The target was ferrous iron transport protein A from Aquificota.

Target sequence: MNLEEVKVGAEVMIQDLIGKEEVLRRVEAMGLRRGRKVEVLQKVGRVILLKLNNSRLAISRDIAKNIFVK

Starting nanobody (VHH) binder, numbered sequentially along the chain: QVQLVESGGALVQPGGSLRLSCAASGFTVYSNSMRWYRQAPGKEREWVAGIIRYSSIKKYEDSVKGRFTISRDDARNTVYLQMNSLKPEDTAVYYCAKSNGDGLTEDNLYWGQGTQVTVSS

The predicted pose of the binder on its target:
């Protein structure tokens, strides 16, 4: 499944990223890369709030569709 | 040693169909997310389609959705790109790719040699 499909409160591991180069470069720059664990904290409109390590970050639902998790 | 060999590129008329193959060795295509890219003359290489490792989940660039289908034959260790309703703007060298390590951007991919697809009347 992709990260946009993950329920609030779930913790998942990034399996892969697939999409346009500019999107993947942006995602990797945020620290969202293969093998990282992320928790979905909140979904507000078109934005998903994530916990990554000890940090929080916000991404769009459209970007989250490029991030595949297990 | 990792090797990717694309084949099946040809000259076709608009509206035609073509199937590209990517024969892989040195790794299994099932355990690696496989991708197709293309590069038209004077343009940057762009992502076209991908298939997620350990799954049948596929993703397509918007301009090829409904026309192109990525698939994987695990027994032959081969990835395909079925291209239907071809247009002149599909003219490019098509490349098969897999990631090298944890990086997933273009700089961190293993690439094949490419196969030329030309769509013209």

All structures and effects on binding below are a prediction model's presumably reasonable estimates, not measurements.

## Design 1: G50N/T105D

The double mutation G50N/T105D was computed to be strongly unfavorable relative to the starting design, which was retained. Binder G50 in CDR2 had grazed target I18, and binder T105 in CDR3 had rested against the target's helical residues L24, R25 and E28. The mutant could not be placed reliably on the target. Crowding at position 50 and repulsion between the new aspartate and target E28 were both plausible causes.

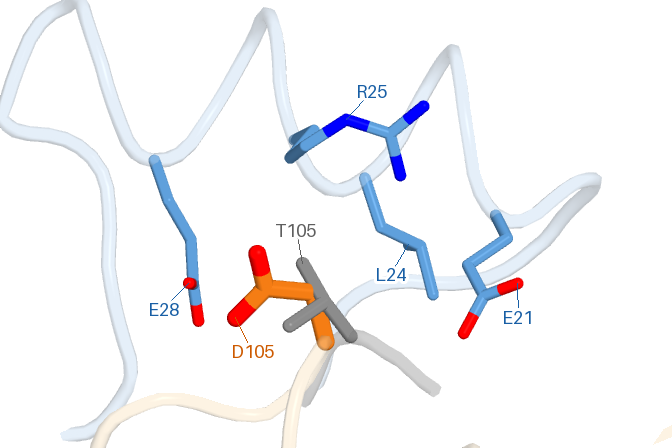
Binder T105D is shown with target E21, L24, R25 and E28, with the old side chain in gray, the new one in orange and target residues in blue. Here and below, any dashes link polar atoms that lie close in one sampled model; only those that persist from model to model count as bonds in the text.

## Design 2: I57E

In CDR2, I57E was computed to be favorable and gave the best design so far. The glutamate lay against target F68, as the isoleucine had. Binder I52 gained contact with target Q15, while target D16 lost its salt bridge to binder R53 and its contact with binder L104. These shifts did not clearly explain the gain, although a polar side chain may have suited position 57 better than a hydrophobic one.

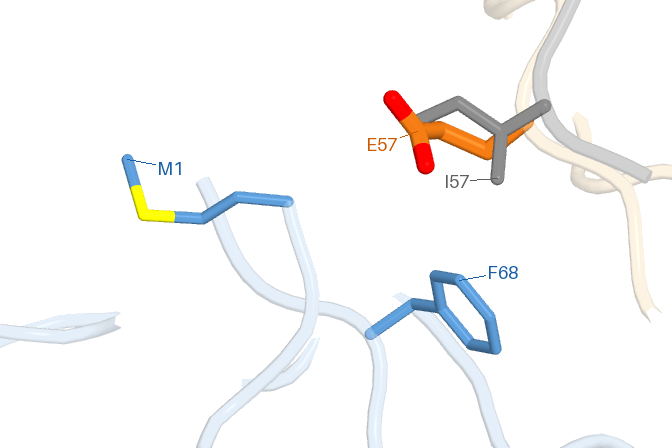
Binder I57E is shown with target M1 and F68.

## Design 3: G103W

The CDR3 mutation G103W was computed to be neutral and was not kept. Whereas the glycine had only brushed target E28, the tryptophan packed against target E28 and R33. Binder E57 also touched target M1 and lay near the like-charged target E5. There appeared to be room for a large ring at position 103, but the added contact brought no predicted benefit.

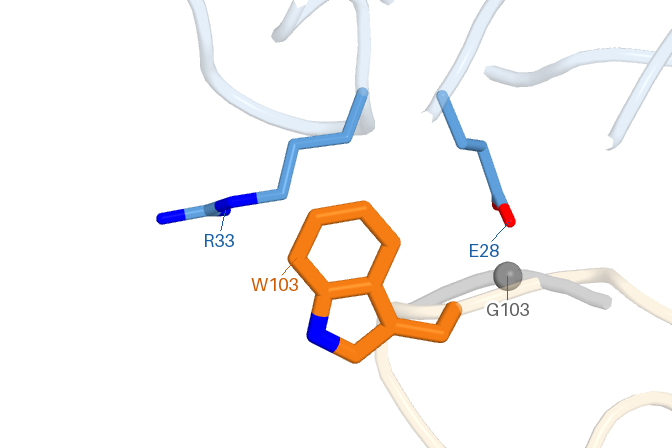
Binder G103W is shown with target E28 and R33.

## Design 4: I52V

Shortening a CDR2 side chain through I52V was computed to be favorable, and the mutation was carried forward with I57E. The isoleucine had contacted target Q15, I18 and F68; the valine kept only the two strand residues, Q15 and F68. No new contact accounted for the gain. Valine is similarly branched and hydrophobic but one carbon smaller, so it may have fitted more easily against the strands.

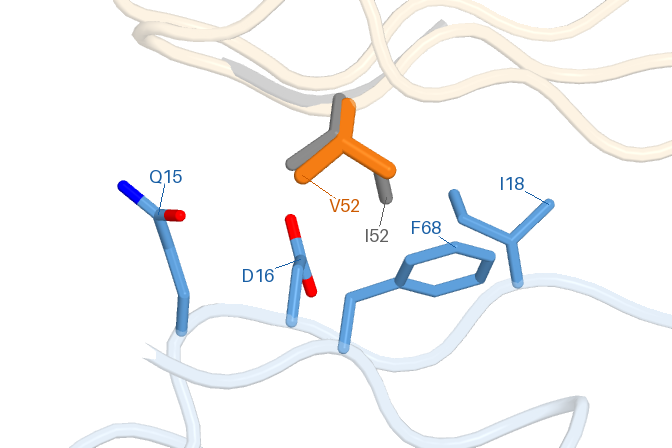
Binder I52V is shown with target Q15, D16, I18 and F68.

## Design 5: G101D/L104V

Together, the CDR3 mutations G101D/L104V were computed to be favorable, and both entered the best design so far. Binder V104 retained the leucine's packing against target L17 and E28 and its backbone hydrogen bond to E28, and also reached target L24. Position 101 gave up its backbone hydrogen bond to target R34, but binder N100 formed one instead. Target R34 also ceased to contact binder R53 or lie near the like-charged binder R35. A better fit against the two target leucines may have helped, although neither mutation was tested alone.

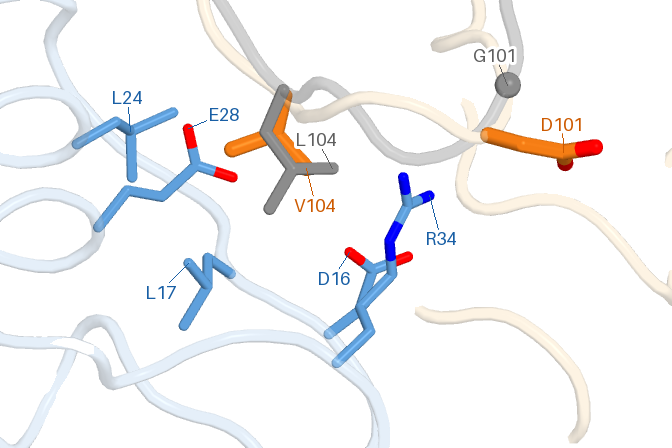
Binder L104V and G101D are shown with target D16, L17, L24, E28 and R34.

## Design 6: S33H/K59P

S33H/K59P was computed to be highly unfavorable and was discarded. Binder S33 in CDR1 had hydrogen-bonded to target D16, and binder K59 in CDR2 had lain across target I18, K65, N66 and F68. No dependable bound structure emerged for the mutant. Histidine may have been too bulky for the serine's site, while proline lacks lysine's reach and could have distorted the backbone.

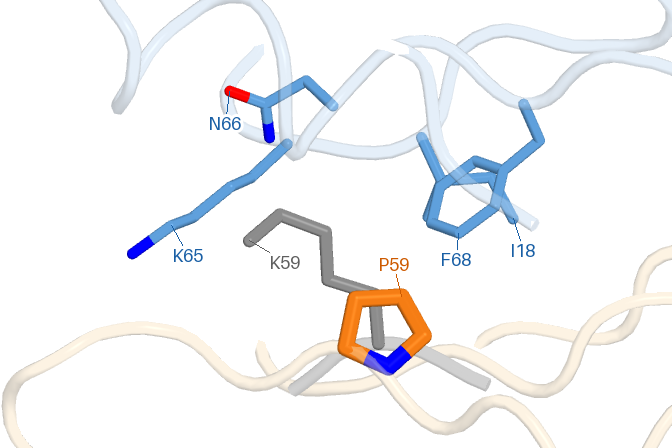
Binder K59P is shown with target I18, K65, N66 and F68.

## Design 7: D102E

Lengthening an acidic CDR3 residue with D102E was computed to make little difference, so D102 stayed. The aspartate had formed a backbone hydrogen bond to target R33, whereas the glutamate only skimmed target R33 and R34. Binder V104 meanwhile gained contact with target R34. The lost bond was presumably either minor or offset by this packing.

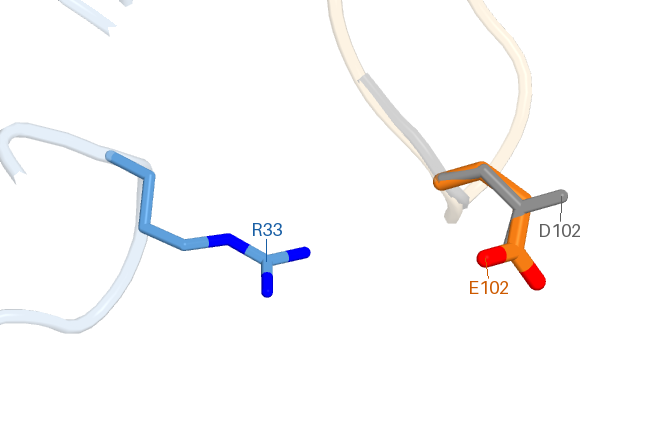
Binder D102E is shown with target R33.

## Design 8: R53K/N100W

The pair R53K/N100W, in CDR2 and CDR3 respectively, was computed to be unfavorable and was dropped. Binder R53 had hydrogen-bonded to the backbone of target Q15; the lysine merely rested against Q15, with its charge near target R34. The tryptophan made no persistent target contact, and the backbone hydrogen bond from position 100 to target R34 disappeared. New backbone bonds from binder D101 and D102 to that arginine apparently did not compensate. Either mutation could have been responsible.

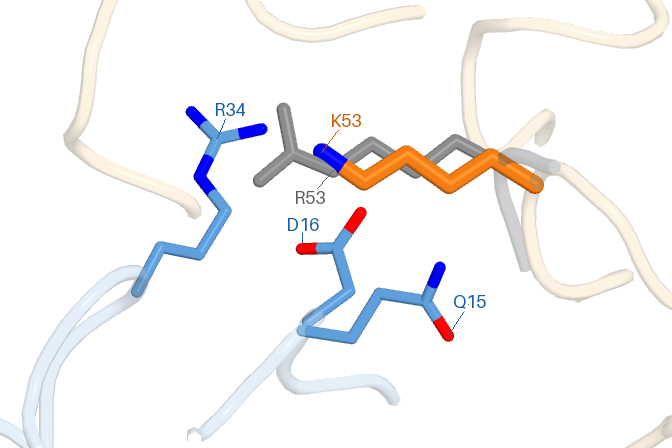
Binder R53K is shown with target Q15, D16 and R34.

## Design 9: N100Y/V104E

Within CDR3, N100Y/V104E was computed to be strongly unfavorable and was not adopted. Binder Y100 preserved the backbone hydrogen bond to target R34. Binder E104 still touched target L17 and formed a salt bridge with target R34, but it left target L24 and E28 and approached the acidic target D16. That aspartate exchanged its salt bridge with binder R35 for one with binder R53, which lost its bond to target Q15. A charge at a hydrophobic contact may have disrupted the surrounding network, though the tyrosine could also have contributed.

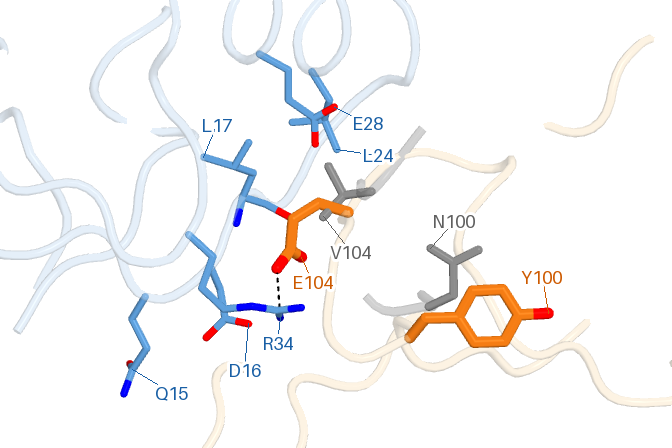
Binder V104E and N100Y are shown with target Q15, D16, L17, L24, E28 and R34.

## Design 10: G50D/S99G

A large unfavorable effect was computed for G50D/S99G, leaving the best design so far unchanged. Binder G50 had made marginal contact with target I18, and binder S99 in CDR3 had hydrogen-bonded to target R34. The mutant's placement was too uncertain to assign contacts. Aspartate would have put bulk and charge beside a hydrophobic residue, while glycine removed the serine hydroxyl and may have loosened the loop.

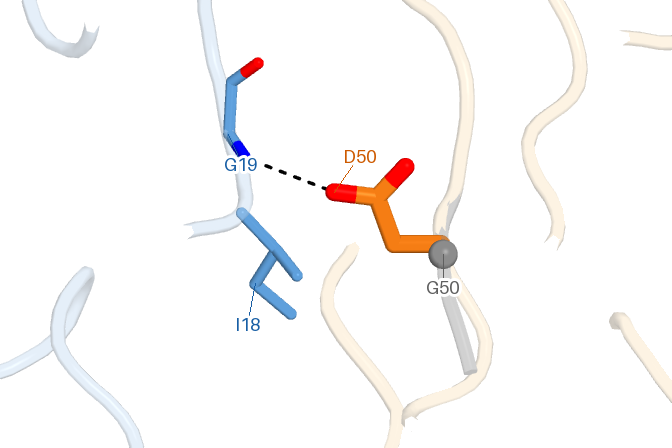
Binder G50D is shown with target I18 and G19.

## Design 11: D101Q

D101Q was computed to be neutral, and the aspartate was retained. Both side chains at this CDR3 position made only glancing contact with target R34. Binder V104 gained packing against that arginine, and binder K59 lost contact with target K65. The negative charge at position 101 therefore seemed dispensable, despite the basic residue nearby.

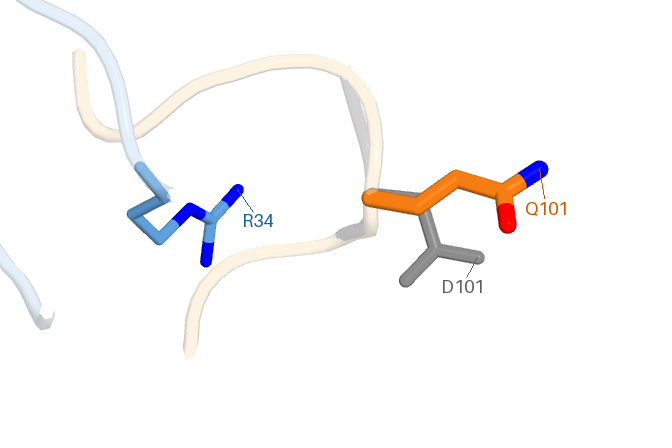
Binder D101Q is shown with target R34.

## Design 12: E57T

The CDR2 mutation E57T was computed to be neither favorable nor unfavorable and was not carried forward. In the best design so far, binder E57 touched target F68 and hydrogen-bonded to the backbone of target M1, but lay near the acidic target E5. Threonine kept only the F68 contact, so the loss of a bond and the relief of repulsion may have cancelled. Together with design 2, this suggested a preference for polarity rather than for charge.

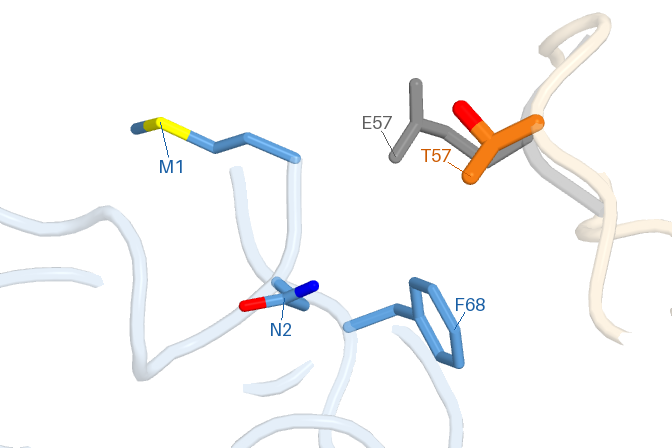
Binder E57T is shown with target M1, N2 and F68.

## Design 13: G50Y

On its own, G50Y was computed to be highly unfavorable, and the glycine was kept. A large ring replaced a CDR2 residue that had scarcely reached target I18, and no credible complex was predicted. This single mutation suggested that position 50 had little room for a side chain. The same constraint could explain designs 1 and 10, although each carried a second mutation.

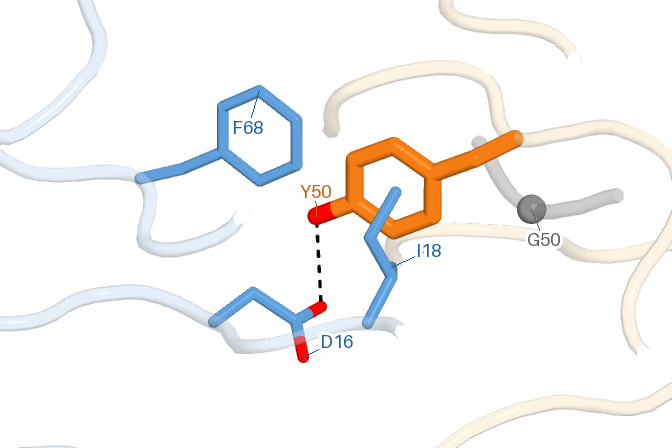
Binder G50Y is shown with target D16, I18 and F68.

## Design 14: S99Q

S99Q in CDR3 was computed to be unfavorable and was set aside. Like the serine, the glutamine hydrogen-bonded to target R34, and both it and binder R53 now packed against that arginine. However, the backbone hydrogen bond from binder N100 to target R34 was lost. The longer side chain may have displaced the arginine from a better arrangement against the loop.

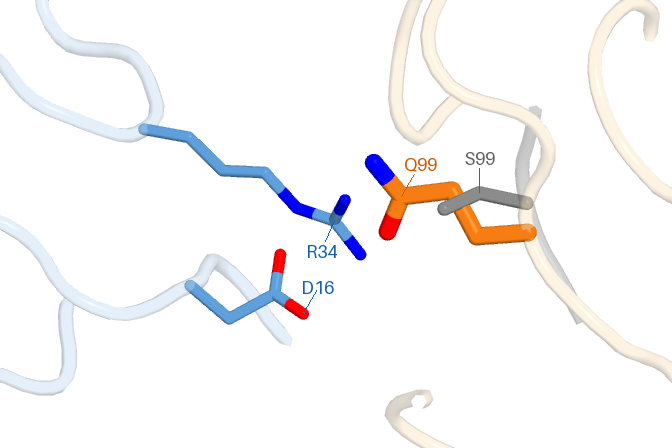
Binder S99Q is shown with target D16 and R34.

## Design 15: E106D

Essentially no change was computed for E106D, so E106 remained in CDR3. Both residues made a backbone hydrogen bond to target E21 while holding a like charge near it. The aspartate lost the packing against E21 but formed a salt bridge with target R25, and binder R45 formed another with target E21. These extra ion pairs gave no predicted advantage, perhaps because the shared backbone bond mattered more.

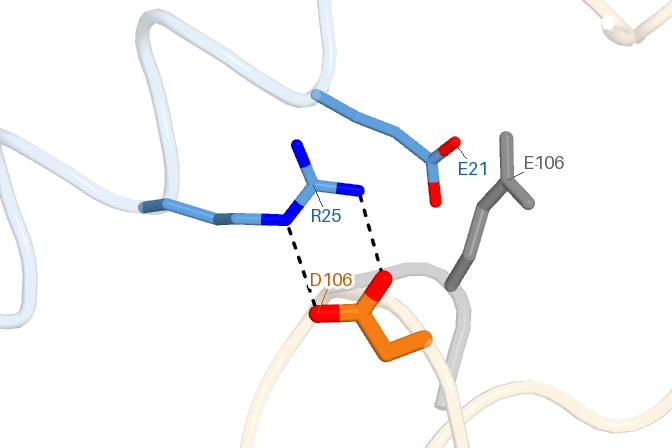
Binder E106D is shown with target E21 and R25.

## Design 16: V104K

Introducing a positive charge into CDR3 with V104K was computed to be unfavorable, and the valine was retained. It had packed against target L17, L24 and E28, with a backbone hydrogen bond to E28. The lysine only grazed E28 and made no salt bridge with it. Binder N100 also lost its bond to target R34, and binder T105 its contact with target E21. Consistent with design 9, this site appeared to prefer a nonpolar residue to either charge.

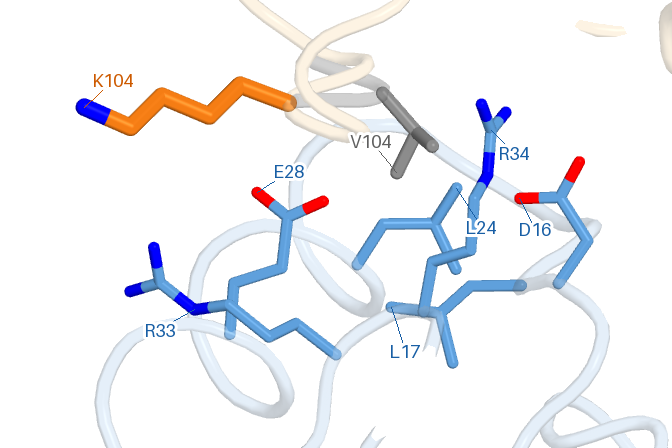
Binder V104K is shown with target D16, L17, L24, E28, R33 and R34.

## Design 17: T105E

The mutation T105E was computed to be strongly unfavorable and was discarded. In the best design so far, this CDR3 threonine sat against the target's helical residues E21, L24 and R25. The glutamate lost that packing and lay near the like-charged target E28, while binder R35 approached target R34. Lost packing and charge repulsion probably both contributed, and T105D may have carried a similar cost in design 1.

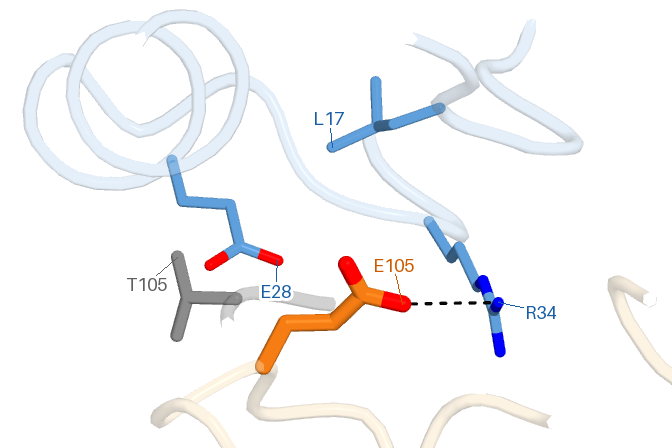
Binder T105E is shown with target L17, E28 and R34, with the previous binder superimposed on the new pose.

## Design 18: D101G/V104Y

In combination, D101G/V104Y was computed to be unfavorable, and neither CDR3 mutation was kept. The restored glycine regained its backbone hydrogen bond to target R34. The tyrosine kept the valine's contacts, added target D16, R33 and R34, and hydrogen-bonded to the R34 backbone. These richer contacts did not explain the result. The ring may have crowded the site, but its effect could not be separated from that of a more flexible residue at position 101.

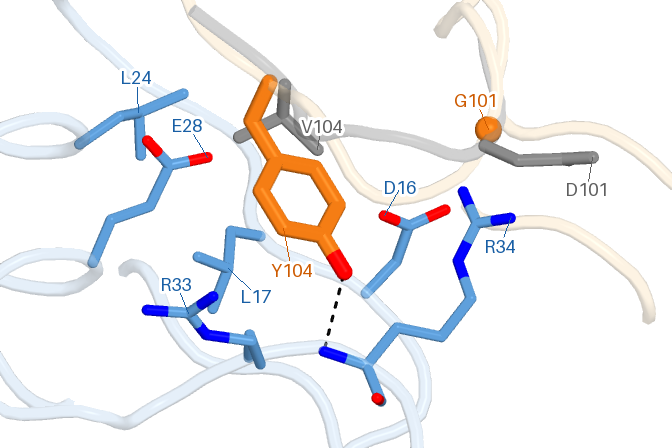
Binder V104Y and D101G are shown with target D16, L17, L24, E28, R33 and R34.

## Design 19: G103E

G103E was computed to be unfavorable and was not adopted. The CDR3 glycine had lightly touched target E28 and R34, whereas the glutamate brought a like charge close to E28. Binder V104 lost its packing against target E28, and binder T105 lost contact with target E21. Because tryptophan had been tolerated here in design 3, charge repulsion was a likelier cause than size.

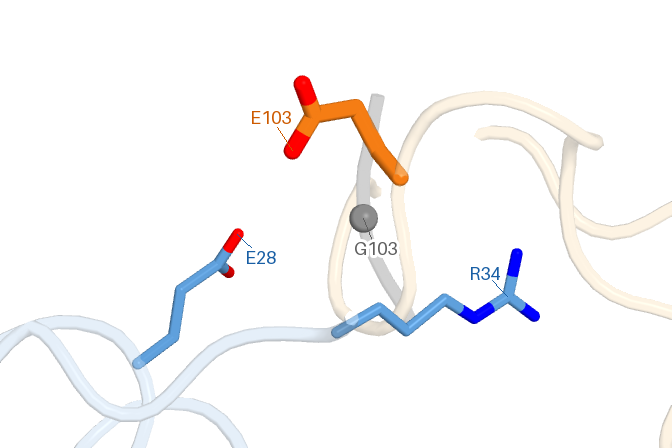
Binder G103E is shown with target E28 and R34.

## Final design and target preferences

The best design overall carried I52V/I57E/G101D/L104V. It was computed to be far more favorable than the starting design, and its interface was predicted with confidence.

Final sequence: QVQLVESGGALVQPGGSLRLSCAASGFTVYSNSMRWYRQAPGKEREWVAGIVRYSSEKKYEDSVKGRFTISRDDARNTVYLQMNSLKPEDTAVYYCAKSNDDGVTEDNLYWGQGTQVTVSS

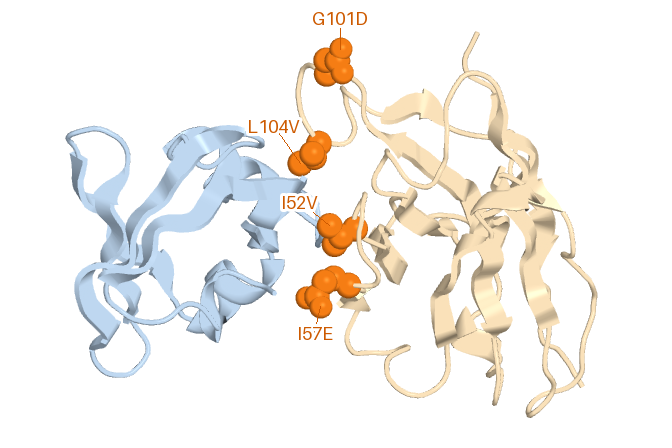
The whole final complex is shown with the target in pale blue, the binder in pale orange and the side chains that differ from the start as orange spheres.

In CDR3, the predictions favored a compact hydrophobic residue at binder position 104 against target L17 and L24, threonine at 105 against the target helix, and a small hydrogen-bonding residue at 99 beside target R34. In CDR2, they favored glycine at 50, valine at 52 and a polar residue at 57, the last two lying against target F68.

The modelled interface also rested on binder S33 and R35 at target D16, binder W47 across target I18 to K20, binder R53 at target Q15, and binder K59 around target F68. Binder E61 and D107 formed salt bridges with target K20 and R25, respectively. None of these binder residues was mutated alone, so their individual importance remained uncertain.

Binder positions 101, 102 and 106 tolerated the similar polar residues tried there. The predictions disfavored acidic residues at 103 and 105 near target E28, charge and possibly aromatic bulk at 104, and larger side chains at 50 and 99. Additional contacts or salt bridges did not in themselves improve predicted binding.